Changing a helical minibinder against a C39 family peptidase

The target was a C39 family peptidase from Caldilineaceae, or possibly one domain of it: MHLLRVSHQRQRQPSDCLAACAAMVLAYNGIDYHYSQLLRLLRIQPHGTAFSALNALASLGVEVEIGRGARSDLEHHLDSGVPPILFVNTGMLSYWTSETGHAVVLIGLDNEVAHLHDPALDEPNKAIPYIELEMAWIEQDQLYAILIADMPRRP

The starting design was a minibinder of 89 residues: SEEKEKKIKELKEELEELQEESRDKAYEIKGEYKEAIEEAEENLEGEELEEEKERLKEETSEKKAKLRDKFLEKDKEIWEKIEEVKEEN

Co-folded model of the target and the binder:
């Protein structure tokens, strides 16, 4: 079983799940941040923020890639040691009781089971069938993001 | 054993097929909802439009919940079989 060593972080309000996911991935990459800085960069409001706000994290020295993908993209990133942030609809998640747009961090796929950190939960490593995660992910058009420590690359 | 490994591999292939089917069905429901909303917006306005949009949302939510429950039950059954194979002696 191969899970990325992402330290779980709880969101502090219903509206800042994306900031908590960003914090988890930044910490995983060893990047210094302050949570209040993340709230400002991501433009967190009482109603939340757009997933594309993650692009502002480039100012912290990460390369931000946002796209729409498939299972194979998630597997590729996990195999490369990169935990994706996924945008999902909680209405398709059986452990949720309400329906909203929500961000989670995928930390592994093993034996058709998805392992994720849901910032709305106290417990790390929520394990659900991949089929369940995928249905929730499809509701948000399979939107995902990765944050990569910036390295010089020559064209 | 090789026989256990083969049975587990076949069951995991069933999981992959189930995932493909669930994906196809989820997109079908999403597409049907989108088309129904577009048709309503072409033919209705004001309070009638908002009422029809709410009806479509509720109808689609019911379809999605049934889809989820159906595929999660099938997924659970396959996993129960996998665990049964692992525990055989």
């Amino acid at each position: 079983m191969h899970l990325l060593r992402v330290s779980h972080q709880r969101q502090r309000q219903p509206s800042d799940c994306l900031a908590a996911c960003a914090a988890m991935v930044l910490a995983y990459n060893g990047i210094d941040y302050h949570y209040s800085q993340l709230l400002r960069l991501l433009r967190i409001q009482p109603h939340g923020t757009a997933f594309s706000a993650l692009n502002a994290l480039a100012s912290l020295g990460v390369e931000v890639e946002i796209g729409r993908g498939a299972r194979s993209d998630l597997e590729h990133h996990l195999d490369s040691g990169v935990p994706p942030i996924l945008f999902v609809n909680t209405g398709m998640l059986s452990y949720w009781t309400s329906e909203t747009g929500h961000a989670v961090v995928l930390i592994g796929l093993d034996n058709e089971v998805a392992h994720l950190h849901d910032p709305a939960l106290d417990e790390p490593n929520k394990a659900i069938p991949y089929i369940e995660l995928e249905m929730a992910w499809i509701e948000q058009d399979q939107l995902y993001a990765i944050l990569i420590a910036d390295m010089p690359r020559r064209p | 054993s090789e026989e256990k490994e083969k049975k587990i591999k076949e069951l995991k292939e069933e999981l992959e097929e189930l995932q493909e089917e669930s994906r196809d069905k989820a997109y079908e429901i999403k597409g049907e909802y989108k088309e129904a909303i577009e048709e309503a917006e072409e033919n209705l306005e004001g309070e009638e439009l908002e009422e029809e949009k709410e009806r479509l949302k509720e109808e689609t939510s019911e379809k999605k919940a049934k889809l989820r429950d159906k595929f999660l039950e099938k997924d659970k059954e396959i996993w129960e079989k996998i665990e049964e194979v692992k525990e055989e002696n």

The site centred on a hydrophobic patch, formed by the target's I131, M135 and I138 along one helix, with M92 nearby. Around it lay the acidic target residues E112, E132, E134, E139 and D141. The binder laid two helices across this surface. A structure prediction model supplied every structure here, and its assessment of the interface supplied every outcome, so nothing was measured. Each mutant was made from, and compared with, the best design up to that point, called the working design. All changes were in the binder.

The first mutant, L18T/F71L, was far less likely to bind than the starting design, by the model. The binder's L18, on the first helix, and F71, on the second, had both rested against the target's I131. Threonine made no lasting contact, and the new leucine met target M135 instead. Shrinking both side chains probably left I131 poorly covered.

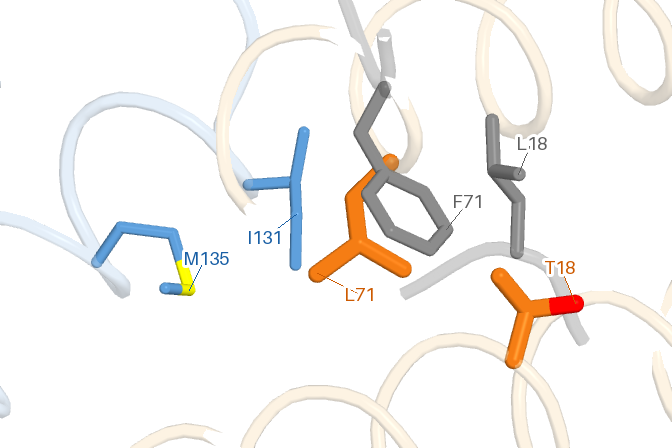
F71L and L18T near target I131 and M135, with old side chains in gray, new ones in orange and target residues in blue. These views use one predicted model apiece and draw its polar contacts as dashes; the text follows the consensus of the predictions, so the two can differ.

Y27I/W79D came out about level by the score and was not kept. Isoleucine preserved the tyrosine's contact with target I138 but lost its hydrogen bond to Q142. Aspartate only grazed target E112, where tryptophan had lain against N111 and E112. Neither aromatic ring seemed essential.

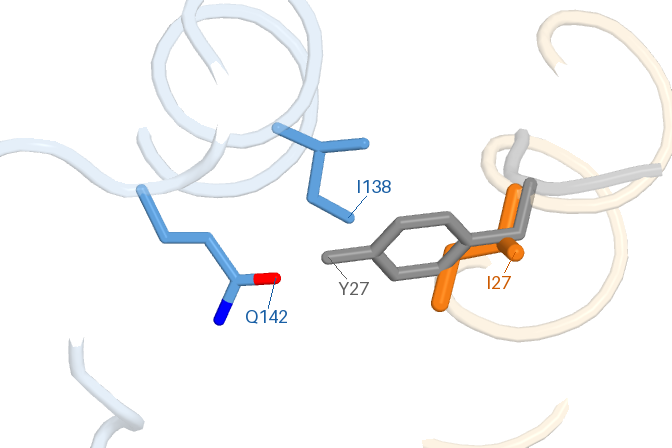
Y27I beside target I138 and Q142.

Q19A/D75I was far inferior by the score. The binder's Q19 had formed hydrogen bonds to target R71 and E112, and both replaced residues had touched target I131. The model could not place this mutant reliably, so its contacts could not be read. Alanine has no side-chain hydrogen bonds to offer, but either change could have been responsible.

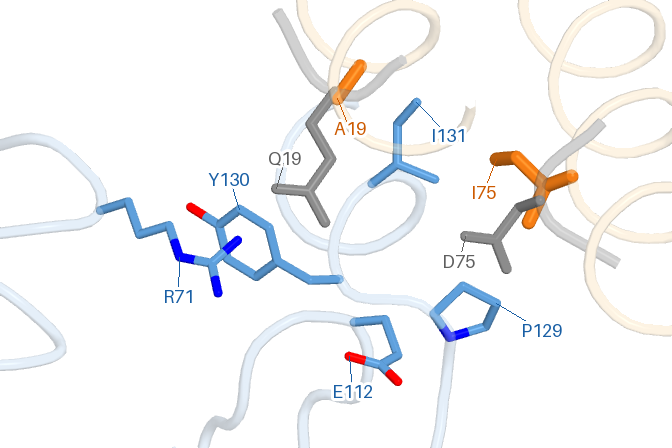
Q19A and D75I among target R71, E112, P129, Y130 and I131.

With A26P/R68N, the model found binding much less likely. The binder's A26 had touched target I138, while R68 had lain along target M92 and M135 and donated a hydrogen bond to the backbone of G91. No dependable arrangement emerged for the mutant. Proline may have distorted the first helix, and asparagine was probably too short to stand in for arginine.

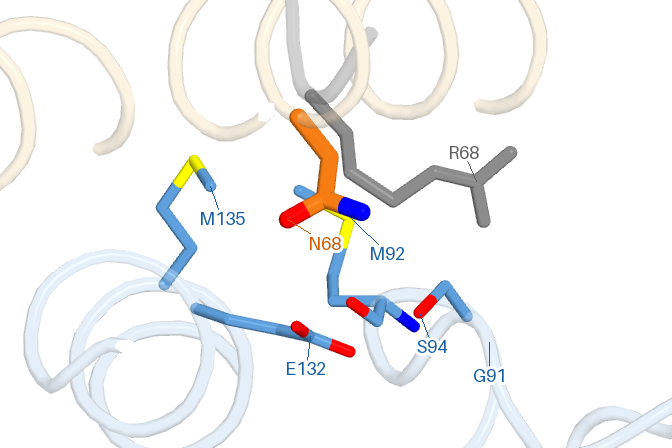
R68N, laid onto the earlier design's pose, near target G91, M92 and M135.

R23K/L72M proved much inferior by the score. Lysine still touched target I138 but lost the salt bridge that arginine had made with E134. Methionine retained the leucine's contact with target P129 but not with E132, and the binder's L15 and L18 also lost their contacts. Changes that look conservative can still alter how side chains fit.

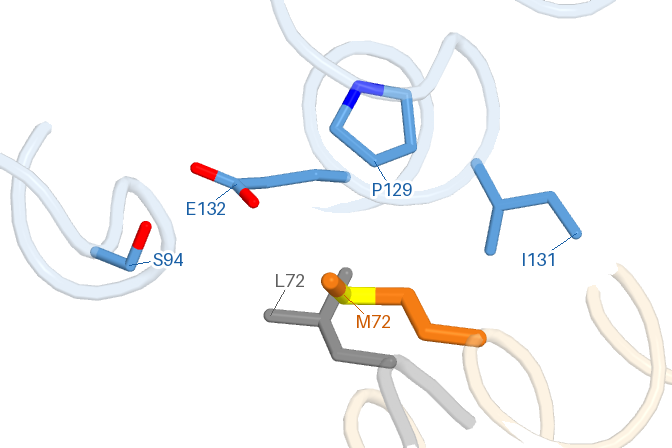
L72M near target S94, P129, I131 and E132.

Q19H/R68I was far less likely to bind, according to the model. It replaced the binder's hydrogen-bond donors to target E112 and G91, at opposite ends of the site, and its position on the target became uncertain. Isoleucine could offer a nonpolar surface to the target's methionines, but its side chain had no way to bond to the backbone.

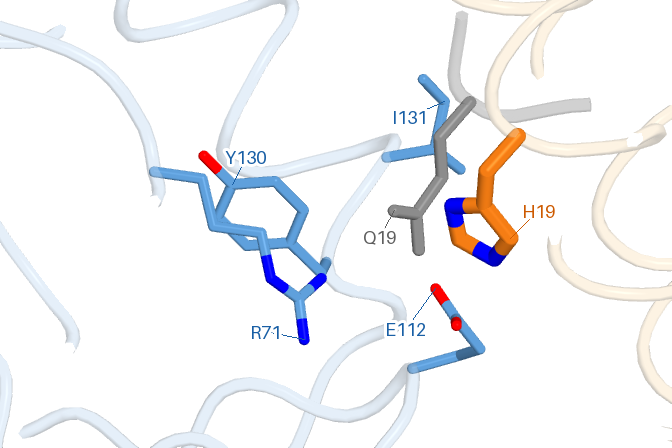
Q19H among target R71, E112, Y130 and I131.

By the score, K64Y/F71V was greatly inferior. The binder's K64 had leaned on target M92 and formed a salt bridge with E139, while F71 had covered target I131. The model settled on no trustworthy complex. The loss of a positive charge, of a broad ring, or of both could explain this.

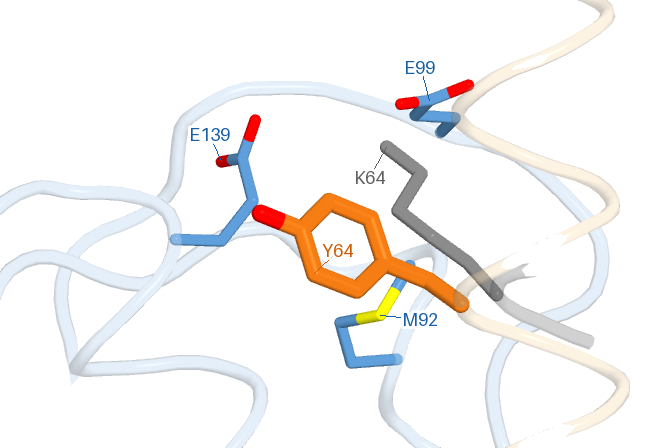
K64Y near target M92, E99 and E139.

E39K/I82R was far more likely to bind, by the model, and became the working design. Binder position 39 made no lasting target contact before or after. At position 82, on the second helix, isoleucine had made none either, but arginine reached target E112 and formed a salt bridge. That bridge was a plausible contributor, although both changes made the binder more positive against an acidic site and neither was tested alone. Elsewhere, the binder's R68 gained contact with target S94, and Q19 gave up its hydrogen bond to target R71.

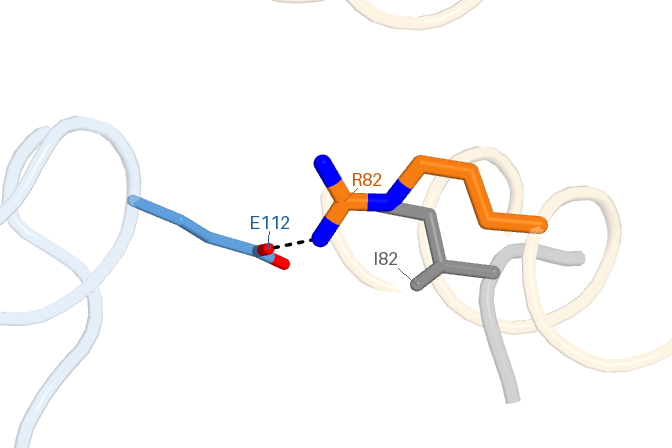
I82R beside target E112.

Q19R was far inferior by the score to this new working design. Glutamine had been touching target I131 and bonding to the backbone of N111. Arginine kept both interactions and added contact with target Y130, but brought its charge close to the target's R71. Repulsion was the likely cost, a reminder that even an acidic site has places where positive charge does not suit.

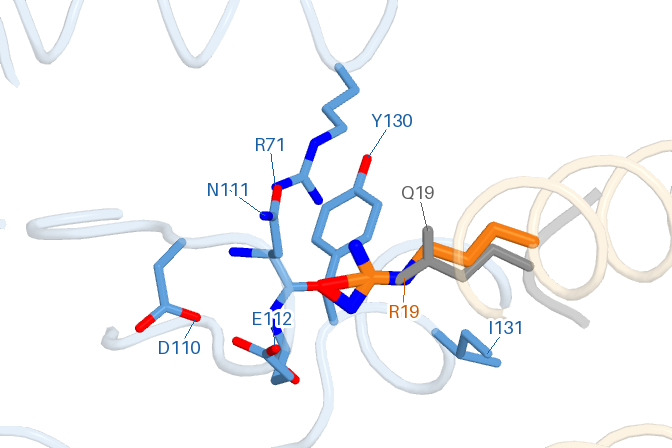
Q19R among target R71, N111, Y130 and I131.

The model rated L18N/R23Y much less likely to bind. Asparagine only brushed target I131, which leucine had covered. Tyrosine lay against target E134 and I138 and gained a hydrogen bond to Q142, but could not reproduce the arginine's salt bridge. The binder's K64 also lost a bridge to target E99 that it had made in the working design. The new contacts apparently did not repay these losses.

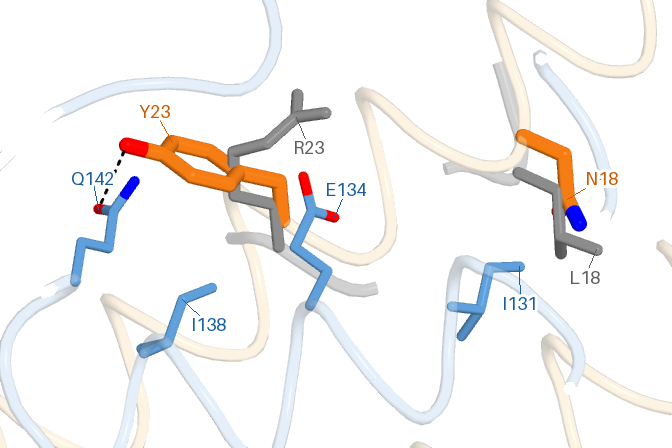
R23Y and L18N near target I131, E134, I138 and Q142.

R23K/D75A was inferior by the score, and by a wide margin. Binder position 75 made only glancing contact with target I131 before and after. Lysine stayed against target E134 and I138 but again formed no salt bridge. This suggested that arginine's longer reach and forked tip mattered, although R23K was never tested alone.

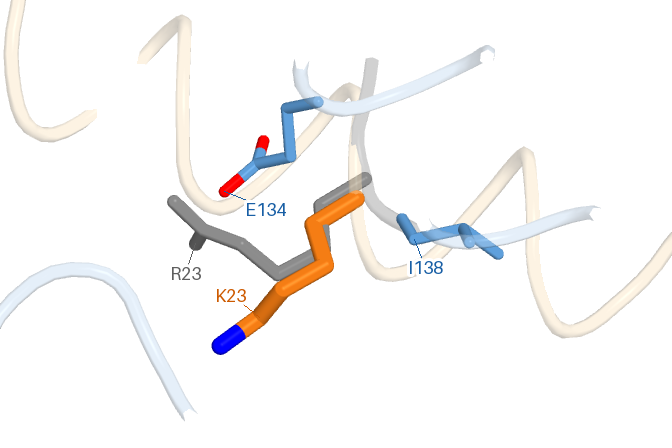
R23K beside target E134 and I138.

K64L/R82F made binding far less likely, by the model. The lysine had paired with target E99 and E139, and the arginine with target E112. The mutant could not be positioned with any certainty, plausibly because two nonpolar side chains left these acids without charged partners.

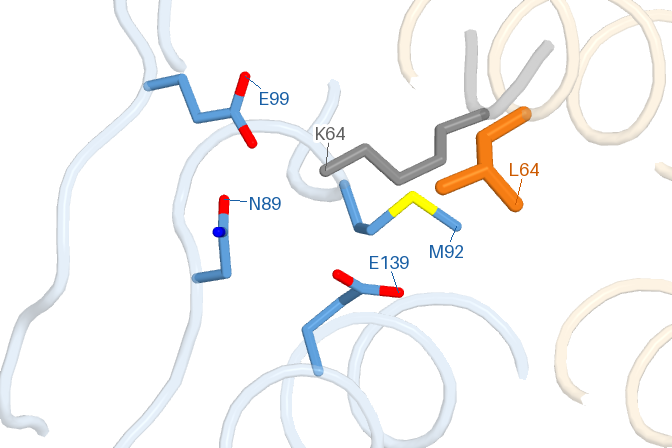
K64L, laid onto the earlier design's pose, near target M92, E99 and E139.

For K64V/L72R, the result was far inferior by the score. Valine removed the charge that had faced target E99 and E139, and arginine replaced a leucine seated against target P129 and E132. The predicted complex was too uncertain to interpret. Net charge was unchanged, so charge alone did not appear sufficient.

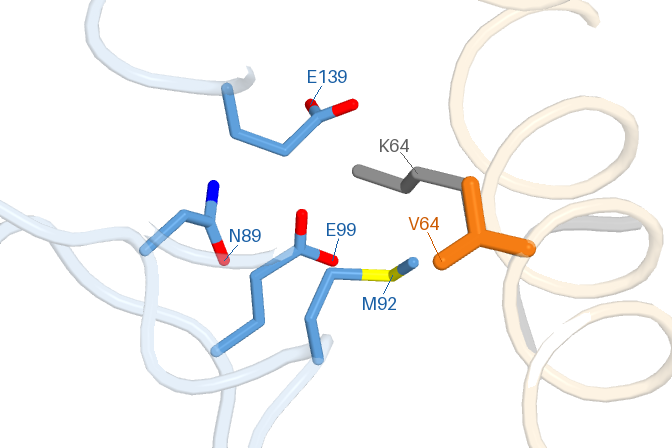
K64V, superimposed on the earlier design's pose, near target M92, E99 and E139.

K64P alone left the design much less likely to bind, by the model, with no reliable placement. Proline could not make the lysine's salt bridges, and it also lacks the backbone hydrogen that a helix uses to hold its shape. Lost charge and a disturbed second helix were both possible causes.

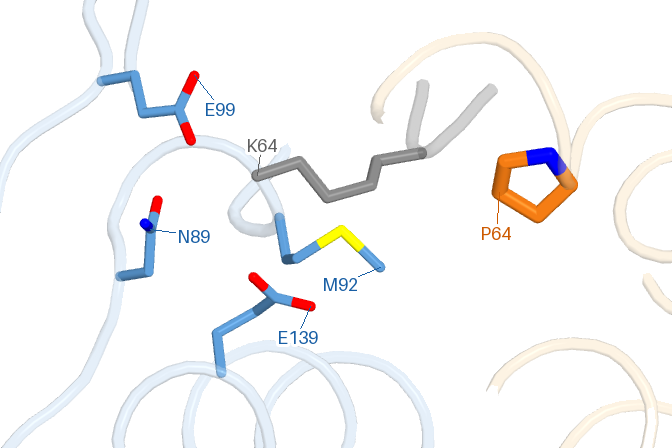
K64P, overlaid on the earlier design's pose, near target M92, E99 and E139.

R68Y was greatly inferior by the score. Arginine had stretched past target M92, S94 and M135 to bond with the backbone of G91, whereas the tyrosine mutant found no convincing fit. A rigid ring probably could not follow that path. The earlier mutants carrying asparagine or isoleucine here were also consistent with a need for a long, flexible hydrogen-bond donor.

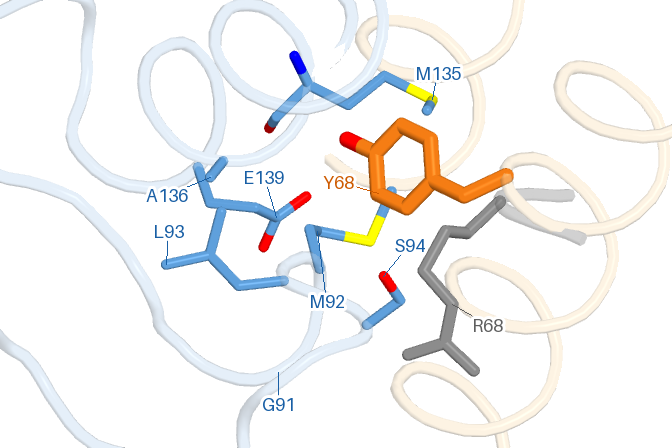
R68Y, laid onto the earlier design's pose, among target G91, M92, S94 and M135.

R23F/K64R was less likely to bind, by the model, though the drop was more moderate. Arginine at 64 preserved the contact with target M92 and the bridges to E99 and E139. Phenylalanine at 23 touched target E134, I138 and Q142 but gave up the salt bridge. That loss may explain the decline, and the retained charge at 64 may have limited it, but the changes were not separated.

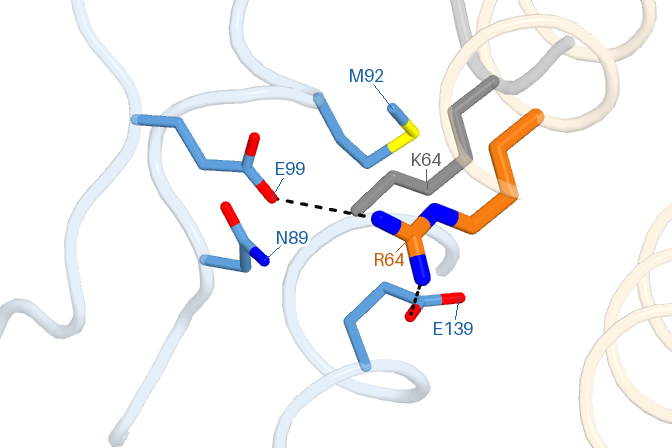
K64R near target N89, M92, E99 and E139.

K30W turned out far inferior by the score. Lysine had donated hydrogen bonds to the backbone of target I138 and E139 and formed a salt bridge with D141. With tryptophan, the model reached no firm view of the complex. A bulky neutral ring was presumably a poor substitute for a small charged tip among these oxygen atoms.

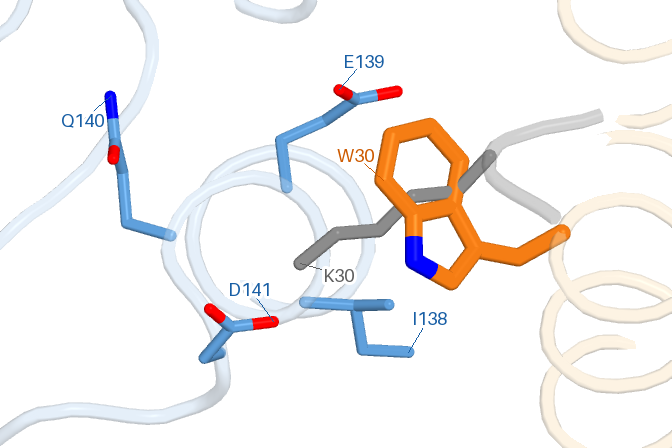
K30W beside target I138, E139, Q140 and D141.

A26V was more likely to bind, by the model, and was kept. Alanine had touched only target I138, while valine reached M92, M135, I138 and E139. The binder's S22 also gained contact with target I131 and M135, and its S61 formed a hydrogen bond to target E99. Valine's two extra methyl groups probably filled spare room over the hydrophobic patch without displacing the surrounding salt bridges.

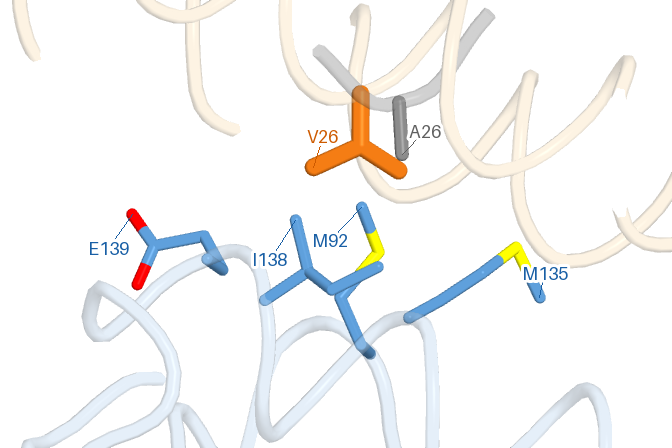
A26V among target M92, M135, I138 and E139.

The best design overall carried A26V/E39K/I82R. It was far superior to the start by the score, and its interface was predicted with confidence.

Its sequence was: SEEKEKKIKELKEELEELQEESRDKVYEIKGEYKEAIEKAEENLEGEELEEEKERLKEETSEKKAKLRDKFLEKDKEIWEKREEVKEEN

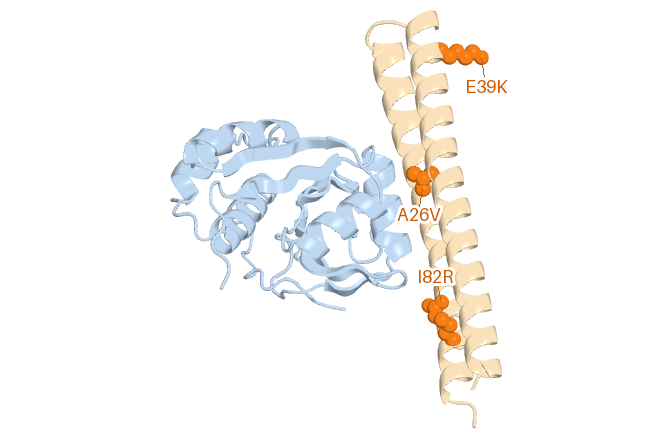
The whole final complex, with the target in pale blue, the binder in pale orange and the side chains that differ from the start as orange spheres.

The predictions favored a binder that covered the target's hydrophobic patch closely. Valine at binder position 26 fitted among target M92, M135 and I138, and was the one improvement traced to a single change. The binder's L18 and F71 covered target I131, and its L72 rested against target P129 and E132, although the evidence for these positions came from paired changes.

Around the patch, the predictions favored long, positively charged side chains facing particular acids: R23 toward target E134, K30 toward target D141, K64 toward target E99 and E139, and R82 toward target E112. R82 arrived together with K39, which lay outside the interface. The model also preferred arginine at binder position 68, reaching the backbone of target G91, and neutral glutamine at 19. The aromatic rings at 27 and 79 appeared replaceable. The changes to avoid, by these predictions, were a positive charge near target R71, aromatic rings at 30 or 68, proline within either helix, smaller side chains at 18 and 71, and substitutions that gave up a salt bridge, even when they added other contacts.